# A nanobody against the helical face of an acyl carrier protein

The starting design was a 118-residue nanobody set against a largely helical surface of an acyl carrier protein from Paenibacillus. All structures and binding outcomes here came from computation, and none was measured.

Target sequence: MITKVDGLKNFIASICQEKMNIAIPEVIDTEGAVETVFQLDSISMFELIVNLEDKYDTKVPDDDIERIGRMNLHELCNYFEERTVAHG

Starting nanobody: QVQLQESGGGLVQAGGSLRLSCAASAAVSGIYLYGWYRQAPGKERAAAAAASGGGRTYAADSVKGRFTISRDNAKNTVYLQMNSLKPEDTAVYYCAARWDSDTGILYWGQGTQVTVSS

In silico complex, binder last:
Amino acid sequence: MITKVDGLKNFIASICQEKMNIAIPEVIDTEGAVETVFQLDSISMFELIVNLEDKYDTKVPDDDIERIGRMNLHELCNYFEERTVAHG
Amino acid sequence: QVQLQESGGGLVQAGGSLRLSCAASAAVSGIYLYGWYRQAPGKERAAAAAASGGGRTYAADSVKGRFTISRDNAKNTVYLQMNSLKPEDTAVYYCAARWDSDTGILYWGQGTQVTVSS
Repeated sequence: MITKVDGLKNFIASICQEKMNIAIPEVIDTEGAVETVFQLDSISMFELIVNLEDKYDTKVPDDDIERIGRMNLHELCNYFEERTVAHG
Repeated sequence: QVQLQESGGGLVQAGGSLRLSCAASAAVSGIYLYGWYRQAPGKERAAAAAASGGGRTYAADSVKGRFTISRDNAKNTVYLQMNSLKPEDTAVYYCAARWDSDTGILYWGQGTQVTVSS
């Protein structure tokens, strides 16, 4: 079983490669800021956030959009896991 | 093969407003992502604002609250409304867009000059 962080890493890599045609680093540093590790500008980071919102079925507040790119994979995983909406 | 053409740039006094238009040769209803970049003299191109096909919007901190991005499917055009303009907003503004049918390809316009005088 892969960890939740490894699952998020693989998802982000697939979005970068398949939807945005962005080359993936050979070694993905899980401790570095996501926008730096994947070399995303702010619009590419926004595109990634839209895909993460769809994956986790949640909405990122506007004030958090630029801050999220500065999170590492651990922080990002925690951020989205805590915000998952339950429908009942 | 998609062509984007910006218009609406020009000279404006600080505190003024402009609306940039970006006409597309393909239906803007099919856009997956669109945005506006700007390049000031001697600087690298920087993102200003973007939106998803689903209506989610983004604006860089430097323009948040002043710039609003929108799309008009009937006119086949995307817009950037720029309010409370400052001299530091002086730049060439480029629209860029990605269509659902052409994932991986980002189309660019030729740019339109915005000059904000003090």

Residues are numbered sequentially along each chain, without an antibody numbering scheme.

The nanobody covered a hydrophobic strip formed by the target's Ile43, Phe46 and Val50, bordered by acidic residues. Its CDR1 loop brought Tyr32 and Leu33 against the target's Glu47, while framework residues rested on Ile43. From CDR2, Arg56 and Tyr58 flanked the target's Phe46. CDR3 supplied a salt bridge from Arg98 to Glu47 and a backbone hydrogen bond to the target's Lys19.

Each variant was built on, and compared with, the best design so far, called the template. Changes were always to the nanobody.

## CDR2, CDR1 and the hydrophobic strip

The first variant had leucine in place of Arg56, which lay against the target's Phe46 and Val50, formed salt bridges with Glu53 and Asp62, and hydrogen-bonded to the Val60 backbone. The modelled interaction was essentially unchanged, so the template stayed. Leucine contacted Phe46, Asp62 and Ile65, and the nanobody's neighbouring Thr57 gained hydrogen bonds to Asp62. These contacts apparently made up for the lost charge pairs.

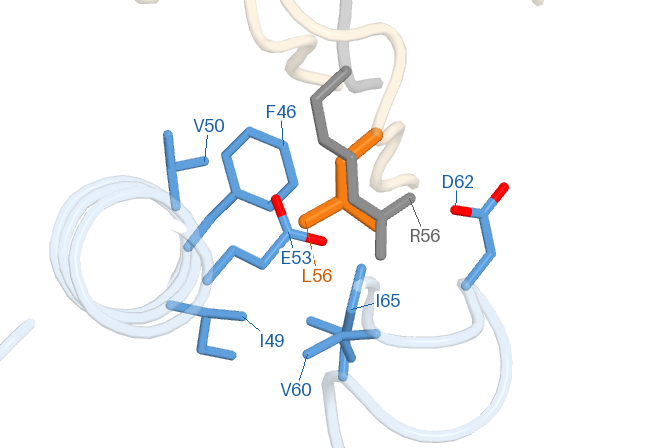
Leucine (orange) in place of Arg56 (gray), with target residues including Phe46, Glu53 and Asp62 in blue. Only one of the repeated predictions is pictured each time, with dashes for its possible hydrogen bonds; only those that persist from model to model count as bonds in the text.

Next came glutamate in place of Tyr58, a CDR2 residue that touched the target's Ser42, Phe46, Ile65 and Glu66 and hydrogen-bonded to Ser42 and Glu66. This variant was expected to be a far weaker binder and was dropped. It could not be placed reliably on the target. Removing a ring from a hydrophobic patch while adding negative charge near Glu66 was a plausible cause.

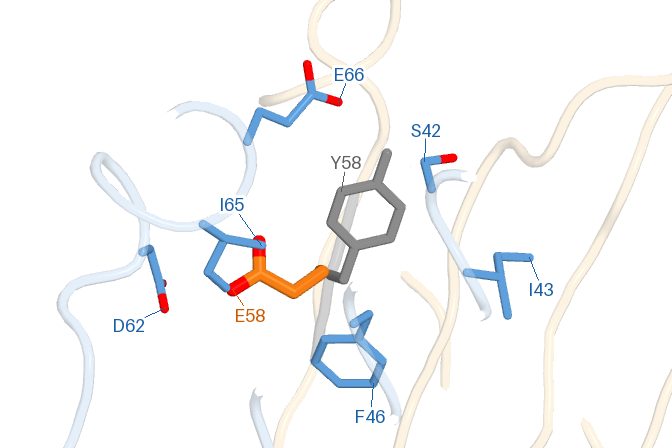
Glutamate in place of Tyr58, overlaid on the template's pose near the target's Ser42, Phe46 and Glu66.

In CDR1, tyrosine was put in place of Gly35, which only grazed the target's Ile43. The modelled interaction got stronger, and this became the template. The tyrosine lay against Ile43 and Glu47 and hydrogen-bonded to the latter, probably filling space that glycine had left empty. The nanobody also shifted: its Leu33 reached Val50, its Tyr32 and Leu33 left Glu47, and its Tyr37 lost a hydrogen bond to Asp41.

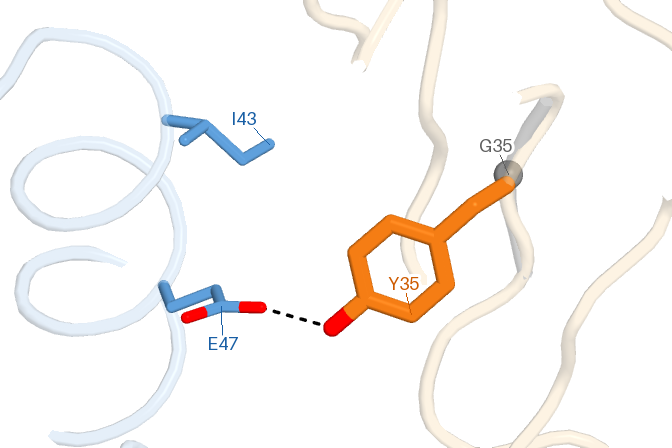
Tyrosine in place of Gly35 beside the target's Ile43 and Glu47, with the old binder overlaid on the new pose.

## The Lys19 edge and the Phe46 patch

A CDR3 variant carried tyrosines in place of Ser101 and Asp102. The serine's backbone hydrogen-bonded to the target's Lys19, which the aspartate only brushed. Predicted binding hardly moved, and neither change was kept. The backbone bond, which needs no particular side chain, survived, and neither ring found substantial new contact.

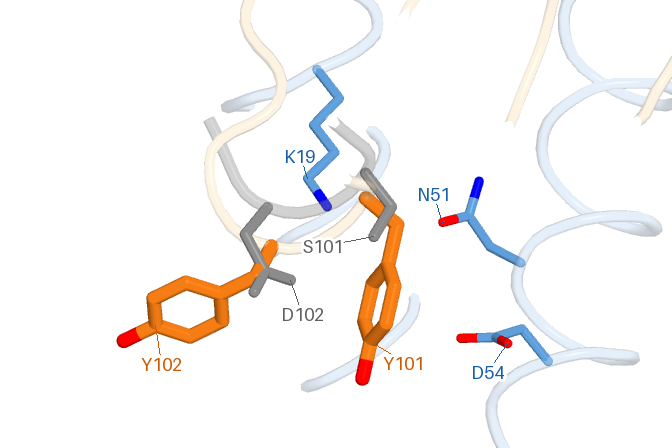
Tyrosines in place of Ser101 and Asp102, with the target's Lys19, Asn51 and Asp54.

Another combined arginine in place of Leu33, which rested on the target's Phe46 and Val50, with aspartate in place of Ser101, the partner of Lys19. The modelled interaction weakened, and the template stood. Arginine kept those hydrophobic neighbours and formed a salt bridge with Glu47, but the pose shifted. The bond to Lys19 disappeared, as did the nanobody's contacts from Tyr32 to Asn51 and from Tyr35 to Ile43. The new charge pair seemingly could not cover those losses, though either change could have caused them.

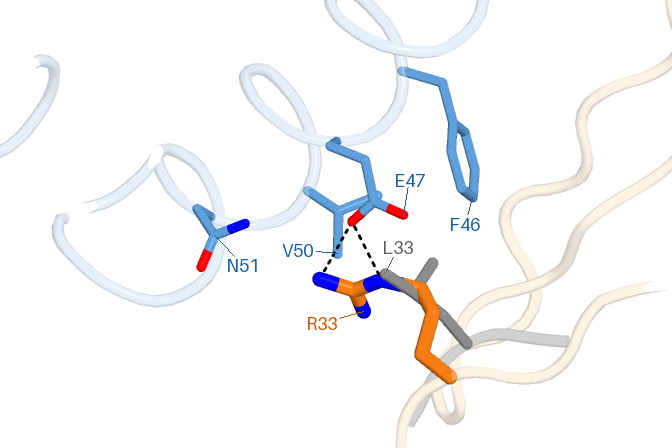
Arginine in place of Leu33, with the target's Phe46, Glu47 and Val50.

Leucine in place of Arg56 was then paired with arginine in place of Ala51. In this template Arg56 touched the target's Phe46 and Ile49 and retained its bonds to Glu53, Asp62 and Val60, while Ala51 scarcely reached Phe46. The variant was expected to be a stronger binder, and both changes were carried forward. Leu56 nestled among Phe46, Ile49, Val60, Asp62 and Ile65, a largely nonpolar site suited to it. The nanobody's Thr57 bonded to Asp62 and its Lys64 paired with Glu66, while Arg51 remained peripheral. Leucine alone had made no difference on the earlier template, so it could not take sole credit.

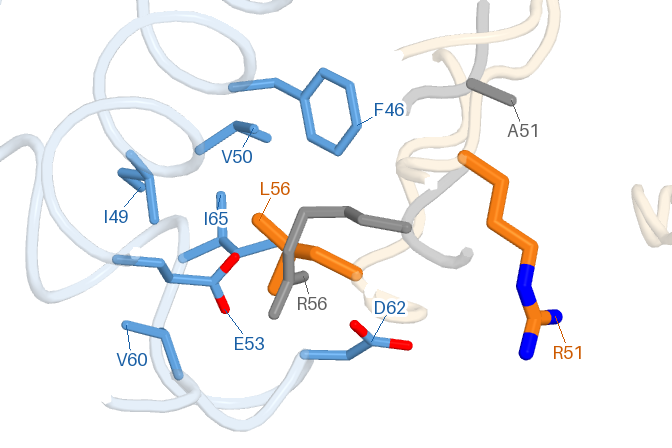
Leucine in place of Arg56 and arginine in place of Ala51, with the target's Phe46, Ile49, Val60 and Ile65.

The following variant had glycine in place of Tyr35 and arginine in place of Leu56, removing side chains that met the target's Ile43 and Glu47 and the site beside Phe46, respectively. The modelled interaction got much weaker, and the variant was discarded. Arginine recovered its salt bridges, but position 35 lost its hold on the target and the nanobody's Thr57 let go of Asp62. Arg51, now the only difference from the start, evidently could not sustain the gains alone.

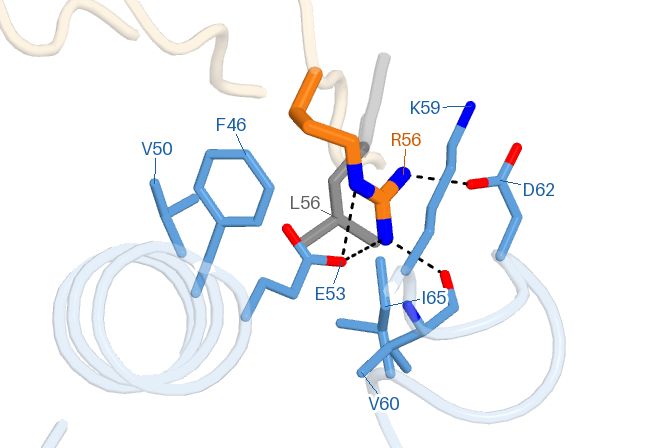
Arginine in place of Leu56, with the target's Phe46, Glu53, Val60 and Asp62.

## The tyrosines and the interface margins

Methionine in place of Tyr32 came together with asparagine in place of Tyr58. Tyr32 had touched the target's Val50 and bonded to Asp54; Tyr58 had covered Ser42, Ile43 and Phe46 and bonded to Ser42. Predicted binding fell sharply, leaving the template as it was. Methionine met only Asn51, while asparagine touched Phe46 and bonded to the Ser42 backbone but missed Ile43. Lost aromatic surface probably mattered, although the two effects could not be separated.

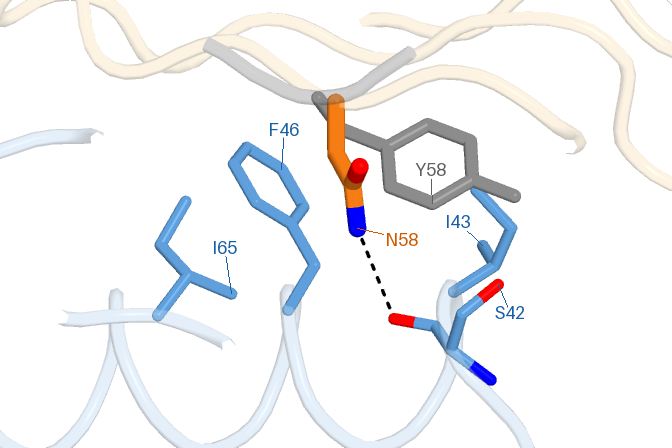
Asparagine in place of Tyr58, with the target's Ser42, Ile43 and Phe46.

A single change put valine in place of Arg51, which had only marginal contact with the target's Phe46. This was expected to be a weaker binder, so arginine stayed. Valine was equally marginal, and the nanobody's Leu56 lost touch with Val60. Direct contacts explained little here. Arginine may have supported the loop's shape or offered a general attraction to the acidic target.

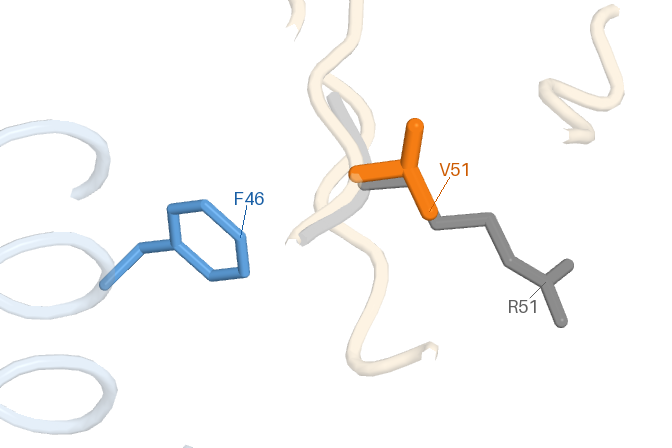
Valine in place of Arg51, near the target's Phe46.

In CDR3, serine was tried in place of Thr103, which just skimmed the target's Lys19. The modelled interaction stayed about level, and the template was retained. Serine made no consistent contact, suggesting that the missing methyl group had contributed little.

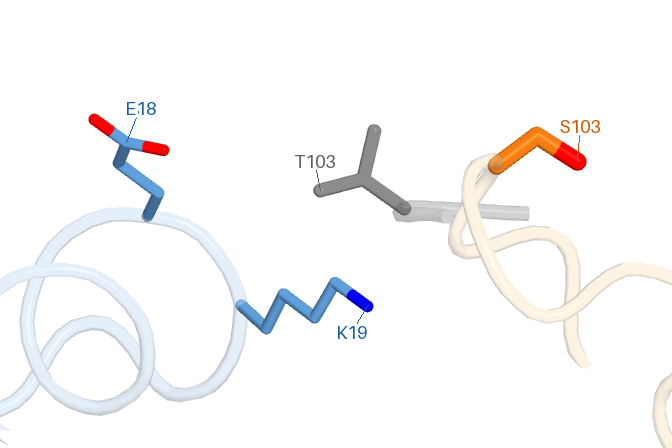
Serine in place of Thr103, with the target's Glu18 and Lys19.

Then came leucine in place of Tyr35, whose ring met the target's Ile43 and Glu47 and whose hydroxyl bonded to Glu47. The variant was predicted to bind about as well as the template and was not adopted. Leucine kept the Ile43 contact, while the nanobody's Tyr32 took over hydrogen bonding to Glu47. Covering Ile43 therefore seemed more important than which residue supplied that bond.

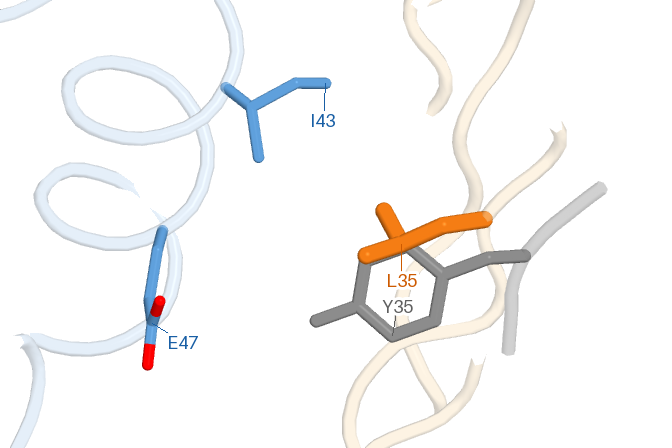
Leucine in place of Tyr35, with the target's Ile43 and Glu47.

## Around Asp62, Phe46 and Ile43

One variant had asparagine in place of Leu56 and arginine in place of Thr57. The leucine had occupied the target's site between Phe46 and Ile65, and the threonine had bonded to Asp62 through both backbone and side chain. The modelled interaction became far weaker, and the pair was rejected. Asparagine kept Phe46 and bonded to Glu53 and Lys59 but left the other nonpolar residues. Arginine formed no salt bridge with Asp62, and the nanobody's Lys64 parted from Glu66. Complementary charge apparently offered little without suitable geometry.

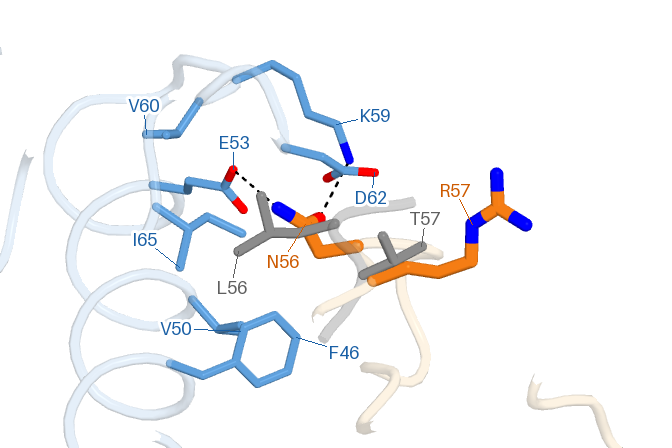
Asparagine in place of Leu56 and arginine in place of Thr57, with the target's Phe46, Glu53, Lys59 and Asp62.

Leucine in place of Arg51, at the fringe of the target's Phe46, was combined with glycine in place of Tyr58, which covered Ser42, Ile43 and Phe46. A weaker binder was expected, and the template held. Both new residues made only slight contact. The nanobody's Asp61 and Lys64 bonded to Ser42 instead, but its Tyr35 lost Ile43. The missing ring was a likely cause, though replacing Arg51 had also hurt on its own.

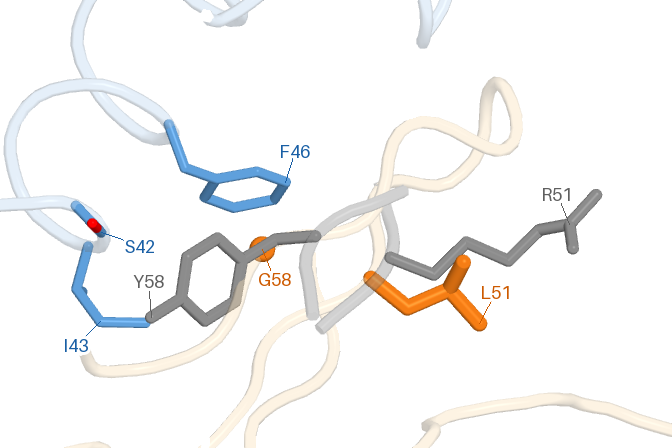
Glycine in place of Tyr58 and leucine in place of Arg51, with the target's Ser42, Ile43 and Phe46.

Methionine in place of Tyr35, the partner of the target's Ile43 and Glu47, was tested with glutamate in place of Asp102, which lay at the edge of Lys19. The modelled interaction got weaker, so neither was kept. Glutamate stayed peripheral, and methionine, unlike leucine earlier, hardly reached Ile43. That fitted a need for firm contact there, without excluding an effect of the glutamate.

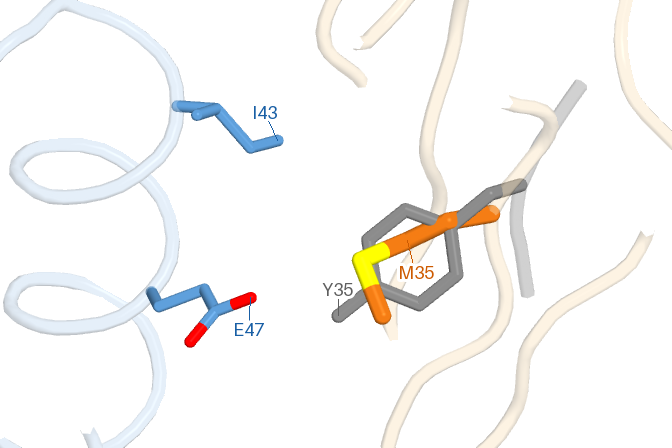
Methionine in place of Tyr35, with the target's Ile43 and Glu47.

Two small CDR2 residues were enlarged together, with isoleucine in place of Ala50 and arginine in place of Ser52. They had sat against the target's Phe46 and Val50, respectively. The variant was expected to be a much weaker binder and was set aside. No dependable binding pose emerged, perhaps because one or both larger side chains crowded an already close fit.

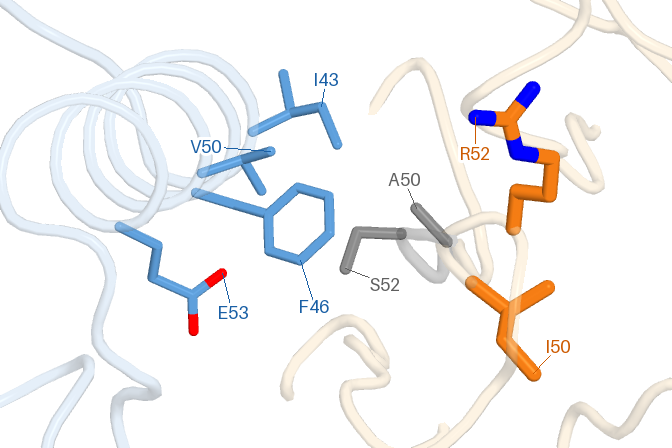
Isoleucine in place of Ala50 and arginine in place of Ser52, overlaid on the template's pose near the target's Phe46 and Val50.

Serine in place of Tyr58 kept a hydroxyl at the position that had bonded to the target's Ser42 and covered Ile43 and Phe46. The modelled interaction weakened greatly, and tyrosine remained. Serine touched only Phe46. As with the other replacements here, the likely problem was losing the ring's breadth and reach.

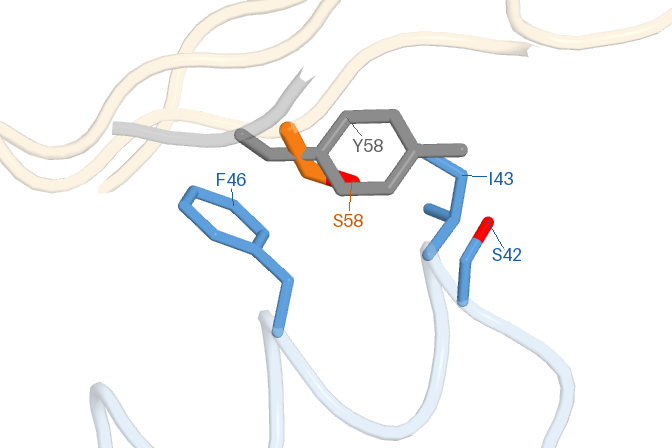
Serine in place of Tyr58, with the target's Ser42, Ile43 and Phe46.

## CDR3 and the flanks of Phe46

A further variant had tyrosine in place of Gly104 and threonine in place of Ile105, neither of which consistently touched the target in the template. Predicted binding strengthened, making this the new template. Tyrosine lay along the target's Lys19 and hydrogen-bonded to Glu47, which also regained contact with the nanobody's Leu33 and Arg98. Threonine stayed clear of the target. A ring suits lysine's long hydrocarbon stem, so tyrosine was the likelier contributor, although it was never tested alone.

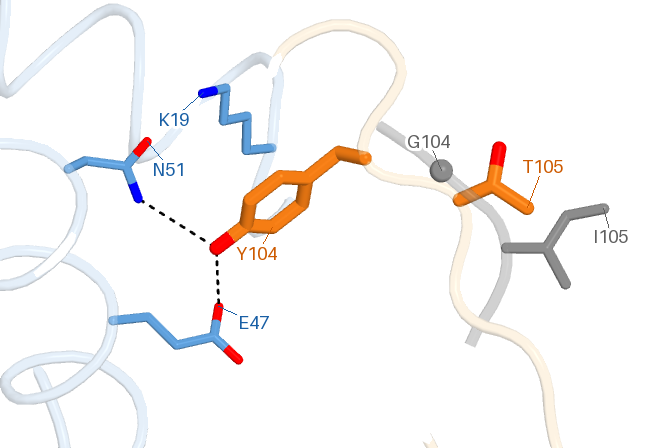
Tyrosine in place of Gly104 and threonine in place of Ile105, with the target's Lys19, Glu47 and Asn51.

Proline in place of Leu33 was paired with asparagine in place of Leu56. Leu33 had touched the target's Phe46, Glu47 and Val50, and Leu56 had met Phe46, Ile49, Asp62 and Ile65. The modelled interaction was far weaker, and the template was kept. The complex had no trustworthy arrangement, plausibly because Phe46 lost both leucine partners and proline may also have distorted CDR1.

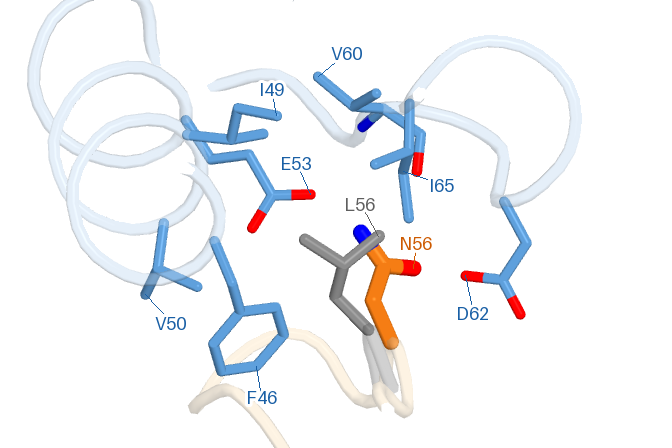
Asparagine in place of Leu56, overlaid on the template's pose near the target's Phe46, Ile49 and Ile65.

## What this target wants from a binder

The best design carried Tyr35, Arg51, Leu56, Tyr104 and Thr105. It had a confidently modelled interface and was expected to be a far stronger binder than the start.

Final nanobody: QVQLQESGGGLVQAGGSLRLSCAASAAVSGIYLYYWYRQAPGKERAAAAARSGGGLTYAADSVKGRFTISRDNAKNTVYLQMNSLKPEDTAVYYCAARWDSDTYTLYWGQGTQVTVSS

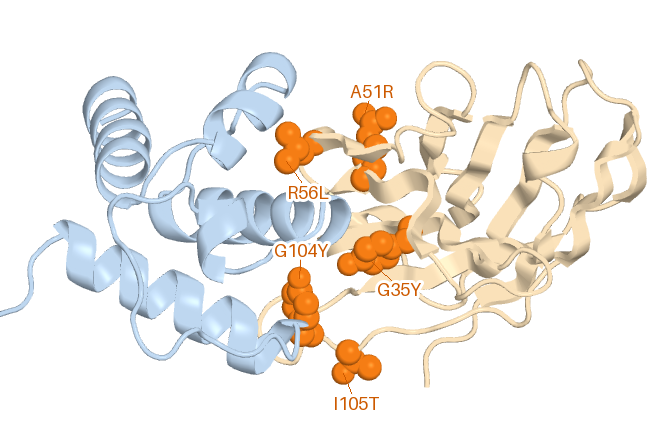
The final complex, with the target pale blue, the nanobody pale orange and the side chains that differ from the start as orange spheres.

The predictions favored close coverage of the target's hydrophobic strip. On the nanobody, that meant tyrosine at 58 over Ser42, Ile43 and Phe46, tyrosine or leucine at 35 against Ile43, and leucines at 33 and 56 around Phe46. Small residues at 50 and 52 appeared to allow the close approach.

Around that core, the favored design used Thr57 to bond to the target's Asp62, Tyr32 to reach Asn51 and Asp54, Arg98 to pair with Glu47, and Tyr104 to span Lys19 and Glu47. Arginine was preferred to valine at 51 for reasons the contacts did not settle, while positions 101 to 103 seemed to offer little through their side chains.

The predictions argued against small or acidic residues at 58 and an empty space at 35. They also disfavored paired changes that put asparagine at 56, arginine or proline at 33, or extra bulk at 50 and 52. Despite the target's many acidic residues, an added salt bridge was no dependable substitute for a close hydrophobic fit.